Side-chain recognition between a minibinder and an archaeal lipoate–protein ligase

The target is a lipoate–protein ligase from Archaea, possibly a single domain of it.

Target sequence: MHTQAMEKVEGGKLLVIKVDFGDKIEKVDITGDFFAHPEESIKEIEKRLAGIKKDFDEKEIAEELQKVIAEKGYQLIGLDAAAIARVLKKAVDQK

Starting minibinder sequence: MKVFIIKKGKKYSIRFQREDGVSWVNRRKRDSLEDALKVARAGEKDFKRELGYTEFEIILVIQ

Modelled complex:
Amino acid sequence: MHTQAMEKVEGGKLLVIKVDFGDKIEKVDITGDFFAHPEESIKEIEKRLAGIKKDFDEKEIAEELQKVIAEKGYQLIGLDAAAIARVLKKAVDQK
Amino acid sequence: MKVFIIKKGKKYSIRFQREDGVSWVNRRKRDSLEDALKVARAGEKDFKRELGYTEFEIILVIQ
Repeated sequence: MHTQAMEKVEGGKLLVIKVDFGDKIEKVDITGDFFAHPEESIKEIEKRLAGIKKDFDEKEIAEELQKVIAEKGYQLIGLDAAAIARVLKKAVDQK
Repeated sequence: MKVFIIKKGKKYSIRFQREDGVSWVNRRKRDSLEDALKVARAGEKDFKRELGYTEFEIILVIQ
């Protein structure tokens, strides 16, 4: 199944998450008006989200992403782990 | 901090670059200079709030 969700955060900045999933997330595409360092950081986050169950717990995933960001030294400006988890949940919950 | 707005063909990309070469990239290309400037200015606010940068120089690069 292929869905997407988007959210305008404070200041009108856009976050868009597209997801392919069955019982598990197969592919995630994260784009928007945020800035990321290093260049591969978002792609690595997308890969880390692949394979999780579609009925994942939003808070648990947010906490896991926060740890990855901290451990790898990623810097996301205008985006955080909570927003990623929240919008991903919206995308998989779409009807 | 330098803010590069890079025009390649009809598209604009945006990169924030620190003096030591560290850079943050945006994953969405823009369709106009006006839109790219809006995103860059919003990014300046984010960089100020999140990292404390206060001075930004916008540089247009035509490729």

All structures here are computed, as is every verdict on whether an edit strengthens, weakens or preserves binding; nothing is measured.

The first step combines S23T and A42V. The binder's Ser23, in its third strand, forms a backbone hydrogen bond with target His37, and its helical Ala42 lies against target Lys13. The binder bearing both edits is predicted to engage the target more tightly than the starting design does, and becomes the incumbent. Both contacts persist, while binder Arg28 leaves target Gly32. Threonine favors strand geometry and valine offers more surface to the lysine's hydrocarbon stem, so either might account for the gain.

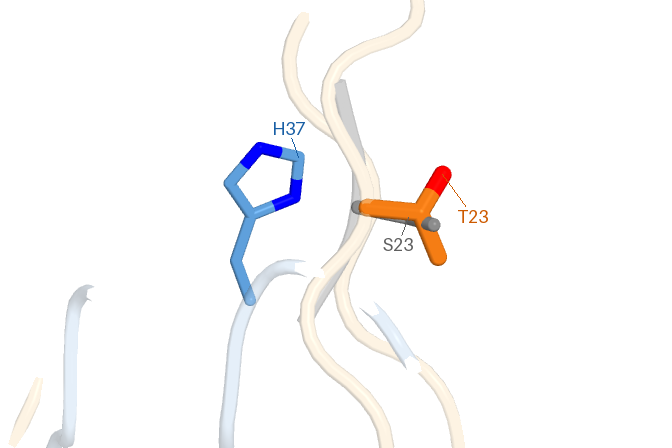
S23T beside target His37, with the old side chain gray, the new one orange and target residues blue. Throughout, dashed lines are the polar contacts of just the one model drawn; some don't hold up in repeat predictions, and the text doesn't count them.

Step 2 introduces W24M, N26E and D46Q. Binder Trp24 rests on target Phe35, Ala36, His37 and Gln75, hydrogen-bonding to the last. Binder Asn26 touches Phe35 and bonds to the backbone of target Gly32 and Phe34, while binder Asp46 forms a salt bridge with Lys13. Predicted affinity is severely compromised, and the edits are dropped. The model cannot place this variant reliably. Losing a broad ring, an amide donor and a charge pair together could explain that, but their shares are unknown.

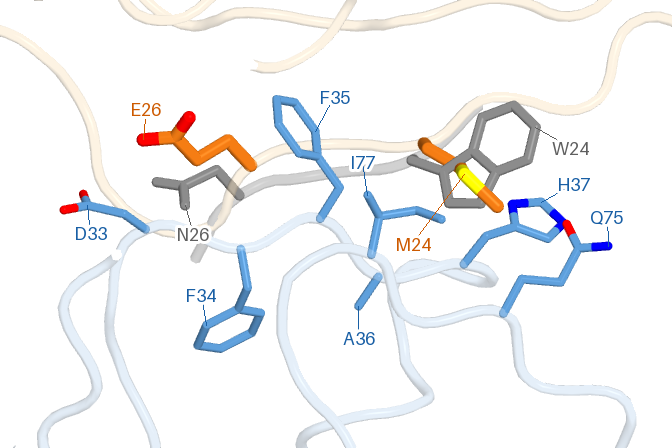
W24M and N26E with target Asp33 through His37, Gln75 and Ile77.

Step 3 pairs W24I with F47I. Binder Trp24 covers the target patch around His37 and Gln75, and Phe47, on the binder's helix, meets target Phe35 and Ile77. In the prediction, this variant binds far less strongly than the incumbent, which stays. No trustworthy arrangement of the complex emerges. Isoleucine is hydrophobic too, but probably lacks the reach and flat face needed at one or both positions.

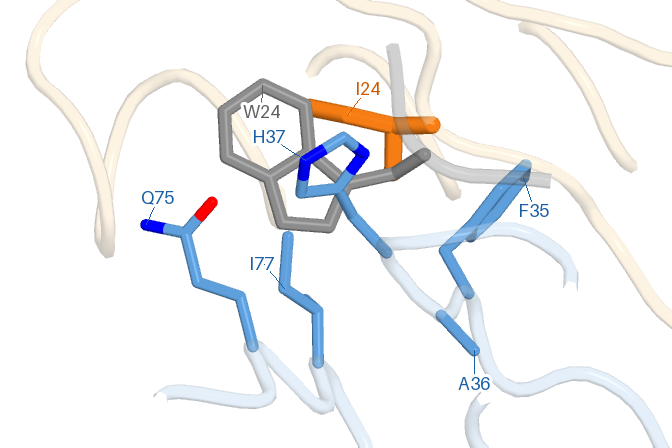
W24I with target Phe35, Ala36, His37, Gln75 and Ile77.

Step 4 makes V22A, N26E and D46V. Binder Val22 touches target His37, Asn26 bonds to the target backbone at Gly32 and Phe34, and Asp46 pairs with target Lys13. These edits leave a much weaker predicted binder and are discarded. Its position on the target is again uncertain. Glutamate cannot donate hydrogen bonds as asparagine does, and would bring negative charge near target Asp33. Both steps containing N26E, however, also remove the binder's Asp46, so neither isolates a cause.

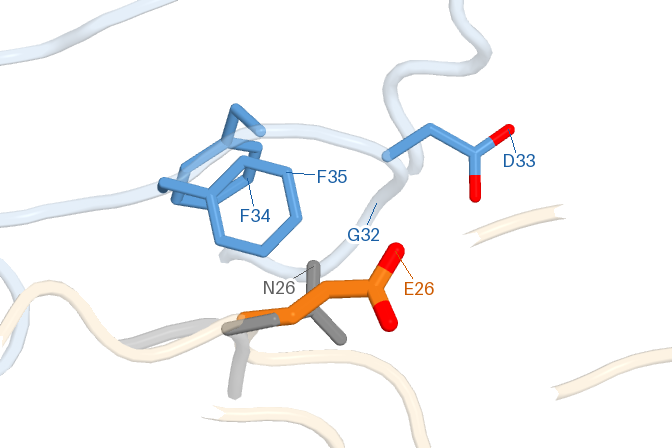
N26E with target Gly32, Asp33, Phe34 and Phe35.

Step 5 is R15Y alone. Arg15, on the binder's second strand, forms a salt bridge with target Glu39. The binder bearing R15Y is expected to engage the target less tightly than the incumbent does, so arginine stays. The tyrosine only grazes target Phe35. The likely lesson is that a marginal aromatic contact does not repay the loss of this charge pair.

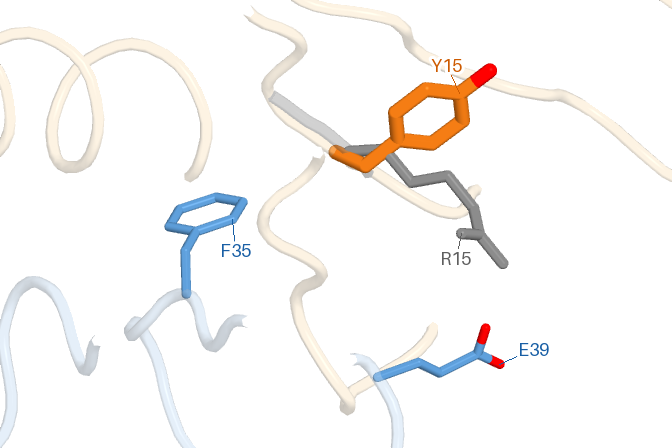
R15Y with target Phe35 and Glu39.

Step 6 is V39I, at a position on the binder's helix that touches target Phe35. Computed affinity is essentially unaltered, and the incumbent is retained. Isoleucine keeps Phe35 and also reaches target Asp33. Elsewhere, binder Arg28 pairs with Asp33, while binder Arg27 approaches the like charge of target Lys43. The site appears to have room for another carbon without rewarding it.

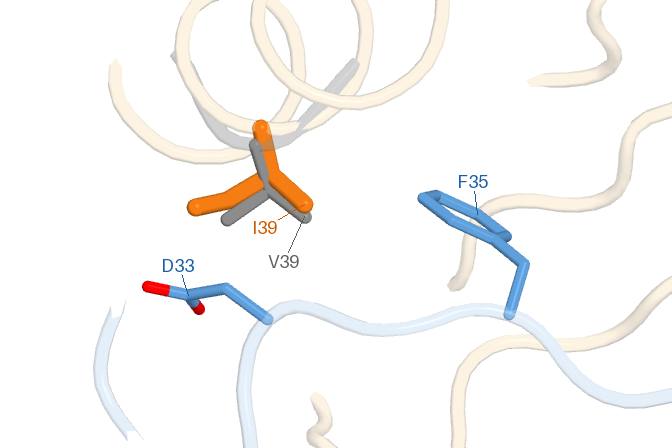
V39I with target Asp33 and Phe35.

Step 7 combines V25I, R49I and E50I. Binder Val25 pairs backbone to backbone with target Ala36 and touches target Glu39. On the binder's helix, Arg49 lies near the like-charged target Lys13, and Glu50 contacts target Ile77 and hydrogen-bonds to the backbone of Gly78. The variant seems, by computation, to bind less strongly than the incumbent and is set aside. Ile25 preserves valine's contacts, Ile49 makes no lasting one, and Ile50 keeps only Ile77. The lost hydrogen bond may outweigh any relief of repulsion, although binder Arg27 also moves near target Lys43.

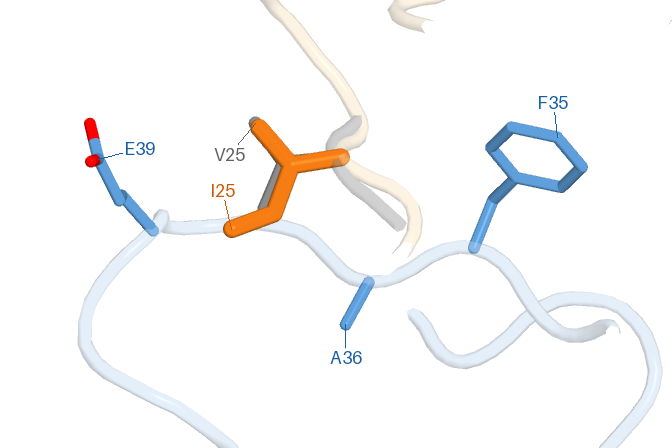
V25I with target Phe35, Ala36 and Glu39.

Step 8 brings V25F, V42Q and E50W. In the incumbent, Val25 meets target Ala36 and Glu39, Val42 meets target Lys13, and Glu50 meets target Ile77 and Gly78. The edits leave a weaker binder in the model and are not kept. Phe25 and Gln42 retain their partners, and Trp50 spreads across target Ile77, Gly78 and Leu79 without the hydrogen bond. Binder Arg28 and Arg49 gain contacts, but the bridge from Arg15 to target Glu39 and the bond from Trp24 to target Gln75 disappear. Added bulk may be disturbing more valuable polar interactions.

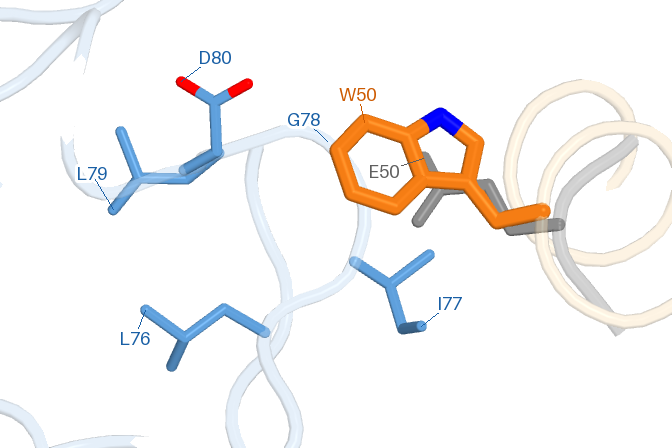
E50W with target Leu76 through Asp80.

Step 9 is I14Q, on the binder's second strand, where isoleucine lies against target Phe35. The binder bearing I14Q is predicted to engage the target less tightly than the incumbent does, and isoleucine stays. Glutamine still touches Phe35, and binder Arg28 adds contacts with target Thr31 and Gly32. Contacts alone therefore do not explain the decline; a polar amide is probably a poorer neighbor for the ring.

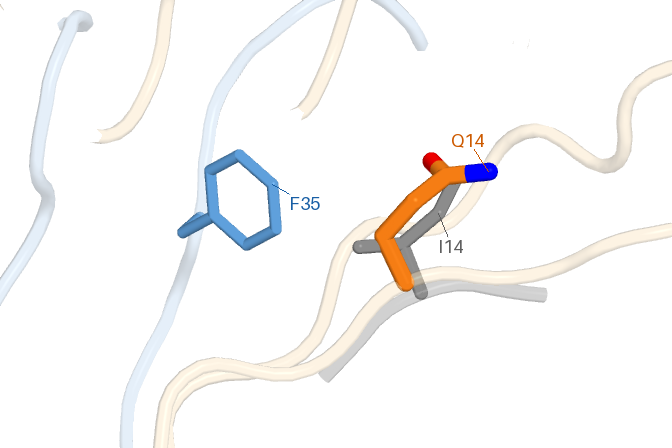
I14Q with target Phe35.

Step 10 applies T23E, V42A and E50Q. Binder Thr23 makes the backbone bond to target His37, Val42 touches target Lys13, and Glu50 engages target Ile77 and Gly78. Modelled affinity is about unchanged, and the incumbent stands. Glu23 and Ala42 preserve their contacts. Gln50 keeps Ile77 and hydrogen-bonds to the target backbone at both Leu76 and Gly78, and binder Asp46 now touches Gly78. Position 50 thus appears to need polarity more than charge, though gains and losses could be cancelling.

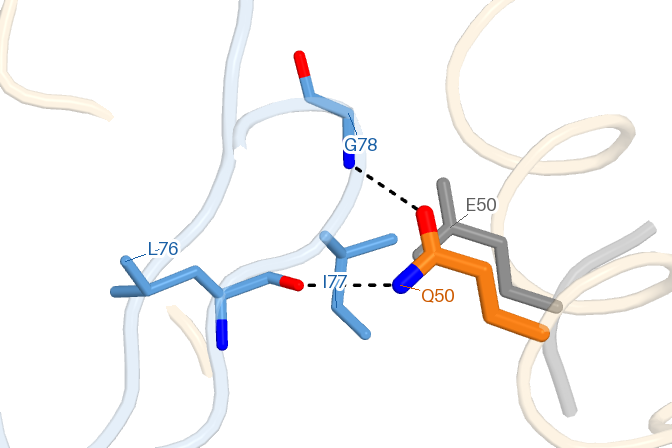
E50Q with target Leu76, Ile77 and Gly78.

Step 11 joins I14F and V25L. Binder Ile14 touches target Phe35, while Val25 pairs with target Ala36 and leans on Glu39. This variant is computed to bind far less strongly than the incumbent and is dropped. No dependable binding geometry is found. Both edits replace a beta-branched residue, well suited to a strand, with a larger one, so crowding or a less stable sheet is plausible.

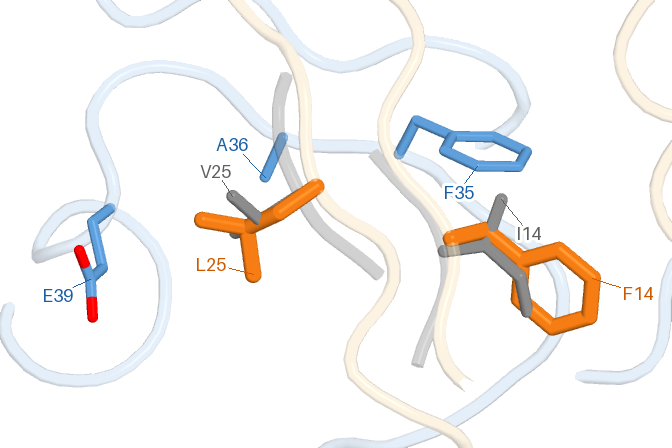
V25L and I14F with target Phe35, Ala36 and Glu39.

Step 12 makes R15D, R27I and D46Y. Binder Arg15 pairs with target Glu39, and binder Asp46 with target Lys13. Arg27, in a binder loop, touches target Ile42, bonds to the backbone of target Ile30 and bridges to target Glu46. The edits leave a much weaker predicted binder and are not adopted. Asp15 has no stable partner. Ile27 meets target Thr31, Phe34 and Ile42, and Tyr46 reaches target Ile77, Gly78 and the backbone of Glu10. These contacts apparently cannot replace the salt bridges, and aspartate may also repel Glu39.

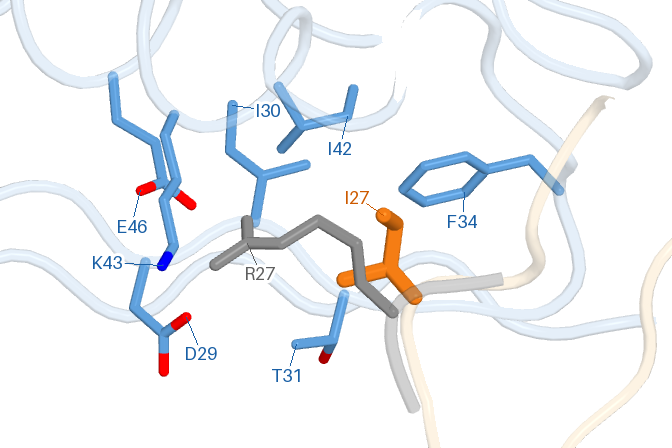
R27I with target Asp29, Ile30, Thr31, Phe34, Ile42, Lys43 and Glu46.

Step 13 combines V22I, R27L and R30Y. Binder Val22 touches target His37, Arg27 engages target Ile30, Ile42 and Glu46, and the loop residue Arg30 bridges to target Asp33. The binder bearing these edits is predicted to engage the target more tightly than the incumbent does, and replaces it. Ile22 keeps His37, Leu27 keeps only Ile42, and Tyr30 hydrogen-bonds to Asp33. Binder Arg28 now touches Gly32 and supplies the salt bridge to Asp33, while binder Val39 shifts from Phe35 to Asp33. The loop may fit better this way, though no single edit can be credited. The charge at position 27 is evidently dispensable in this setting.

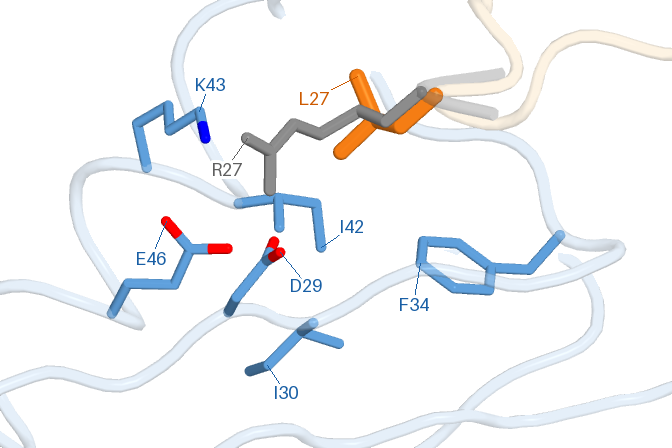
R27L with target Asp29, Ile30, Phe34, Ile42, Lys43 and Glu46.

Step 14 is N26S, at the end of the binder's third strand, where asparagine touches target Phe35 and bonds to the backbone of Gly32 and Phe34. Predicted affinity is improved, and the variant becomes the incumbent. Serine keeps only Phe35, and binder Trp24 loses contact with that ring. Binder Leu27, however, now forms a backbone-to-backbone hydrogen bond with Phe34 and lies against both it and target Thr31. The smaller side chain probably lets the main chains approach and extend their pairing.

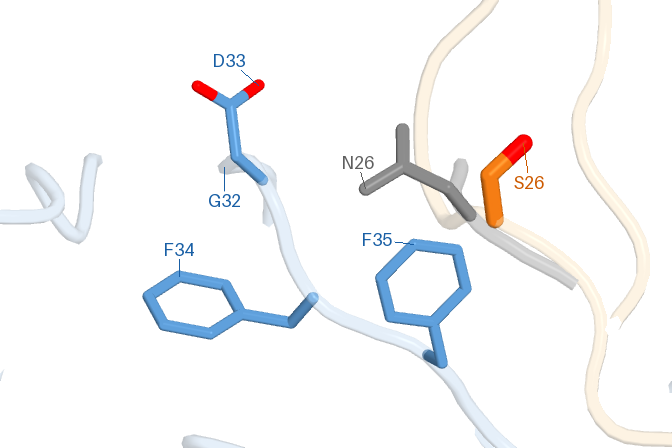
N26S with target Gly32, Asp33, Phe34 and Phe35.

Step 15 is L27G. The binder's leucine touches target Thr31, Phe34, Phe35 and Ile42, and pairs with the Phe34 backbone. The variant appears in the model to bind about as strongly as the incumbent, which is kept. Gly27 pairs with the backbone of both Gly32 and Phe34, and binder Arg28 also pairs with Gly32. Binder Trp24 regains Phe35 but loses Ile77 and its bond to Gln75. New main-chain bonds seem to offset the lost side-chain contacts.

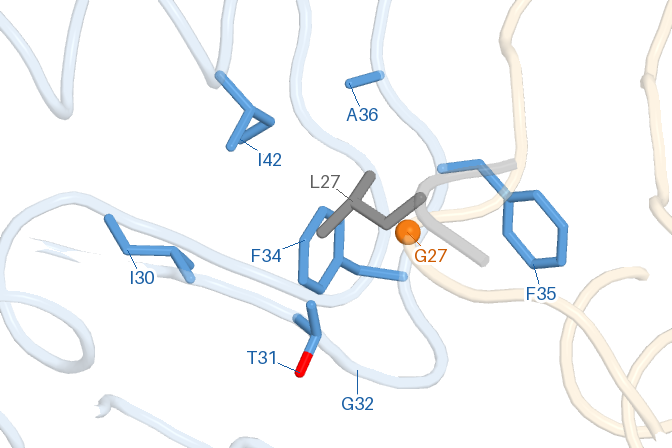
L27G with target Ile30, Thr31, Gly32, Phe34, Phe35, Ala36 and Ile42.

Step 16 applies I22V, T23S and R28K. Binder Ile22 and Thr23 both engage target His37, and Arg28 touches target Gly32 and bridges to Asp33. The edits leave an equally good binder by prediction, so the incumbent remains. Each replacement keeps its predecessor's contacts, and binder Arg49 moves away from target Lys13. Lysine appears to serve as the positive charge, and the earlier edits at positions 22 and 23 look inessential here.

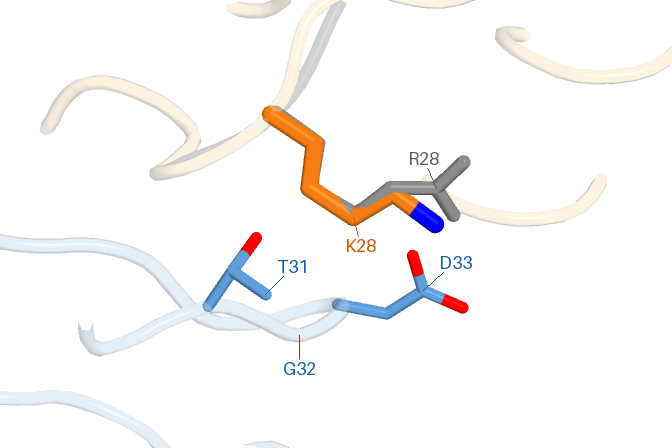
R28K with target Thr31, Gly32 and Asp33.

Step 17 pairs R15M with S26T. Binder Arg15 bridges to target Glu39, and Ser26 rests against target Phe35. The binder bearing both is expected to engage the target far less tightly than the incumbent does, and is discarded. Met15 makes no persistent contact. Thr26 still touches Phe35, but binder Leu27 no longer does. The missing salt bridge is a likely contributor, as with R15Y, and threonine's extra methyl may add crowding.

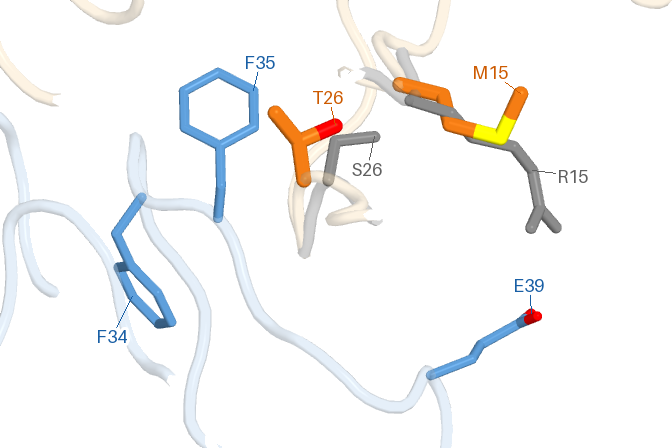
S26T and R15M with target Phe34, Phe35 and Glu39.

The best design is the incumbent from step 14, carrying V22I, S23T, N26S, R27L, R30Y and A42V. It is predicted to bind far better than the starting design, with a confidently modelled interface.

Final sequence: MKVFIIKKGKKYSIRFQREDGITWVSLRKYDSLEDALKVARVGEKDFKRELGYTEFEIILVIQ

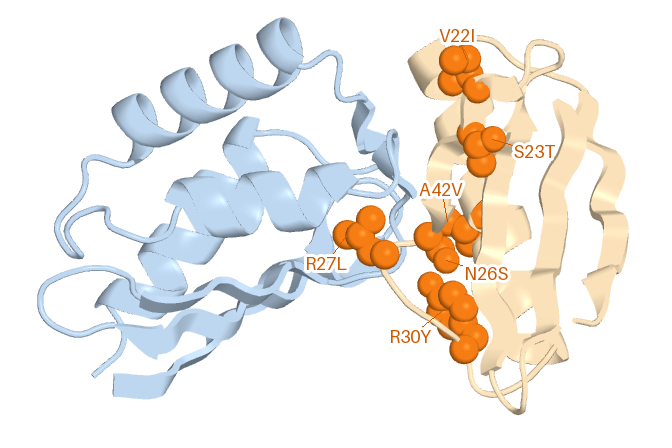
The final complex, with the target pale blue, the binder pale orange and side chains that differ from the start as orange spheres.

Against this target, the predictions favor a binder strand whose backbone bonds to target Phe34, Ala36 and His37, through binder positions 27, 25 and 23. A small serine at 26 seems to assist that pairing, while 27 accepts leucine or glycine. Target Phe35 is best met by nonpolar side chains, here Ile14, Phe16 and Phe47, with binder Trp24, Phe47 and Leu51 covering target Ile77. Valine remains the safest choice at 25, and the aromatics at 24 and 47 are worth keeping, although none of these was edited alone.

Around this core, the predictions favor arginine at binder position 15 facing target Glu39, a positive residue at 28 and tyrosine at 30 facing target Asp33, aspartate at 46 facing target Lys13, and glutamate or glutamine at 50 facing the Gly78 backbone. Binder positions 22, 23, 39 and 42 appear tolerant of modest changes. They disfavor losing the charge at 15 or putting glutamine at 14 and, on the weaker evidence of combined edits, glutamate or threonine at 26 and extra hydrophobic bulk that costs a salt bridge or hydrogen bond at 46 or 50.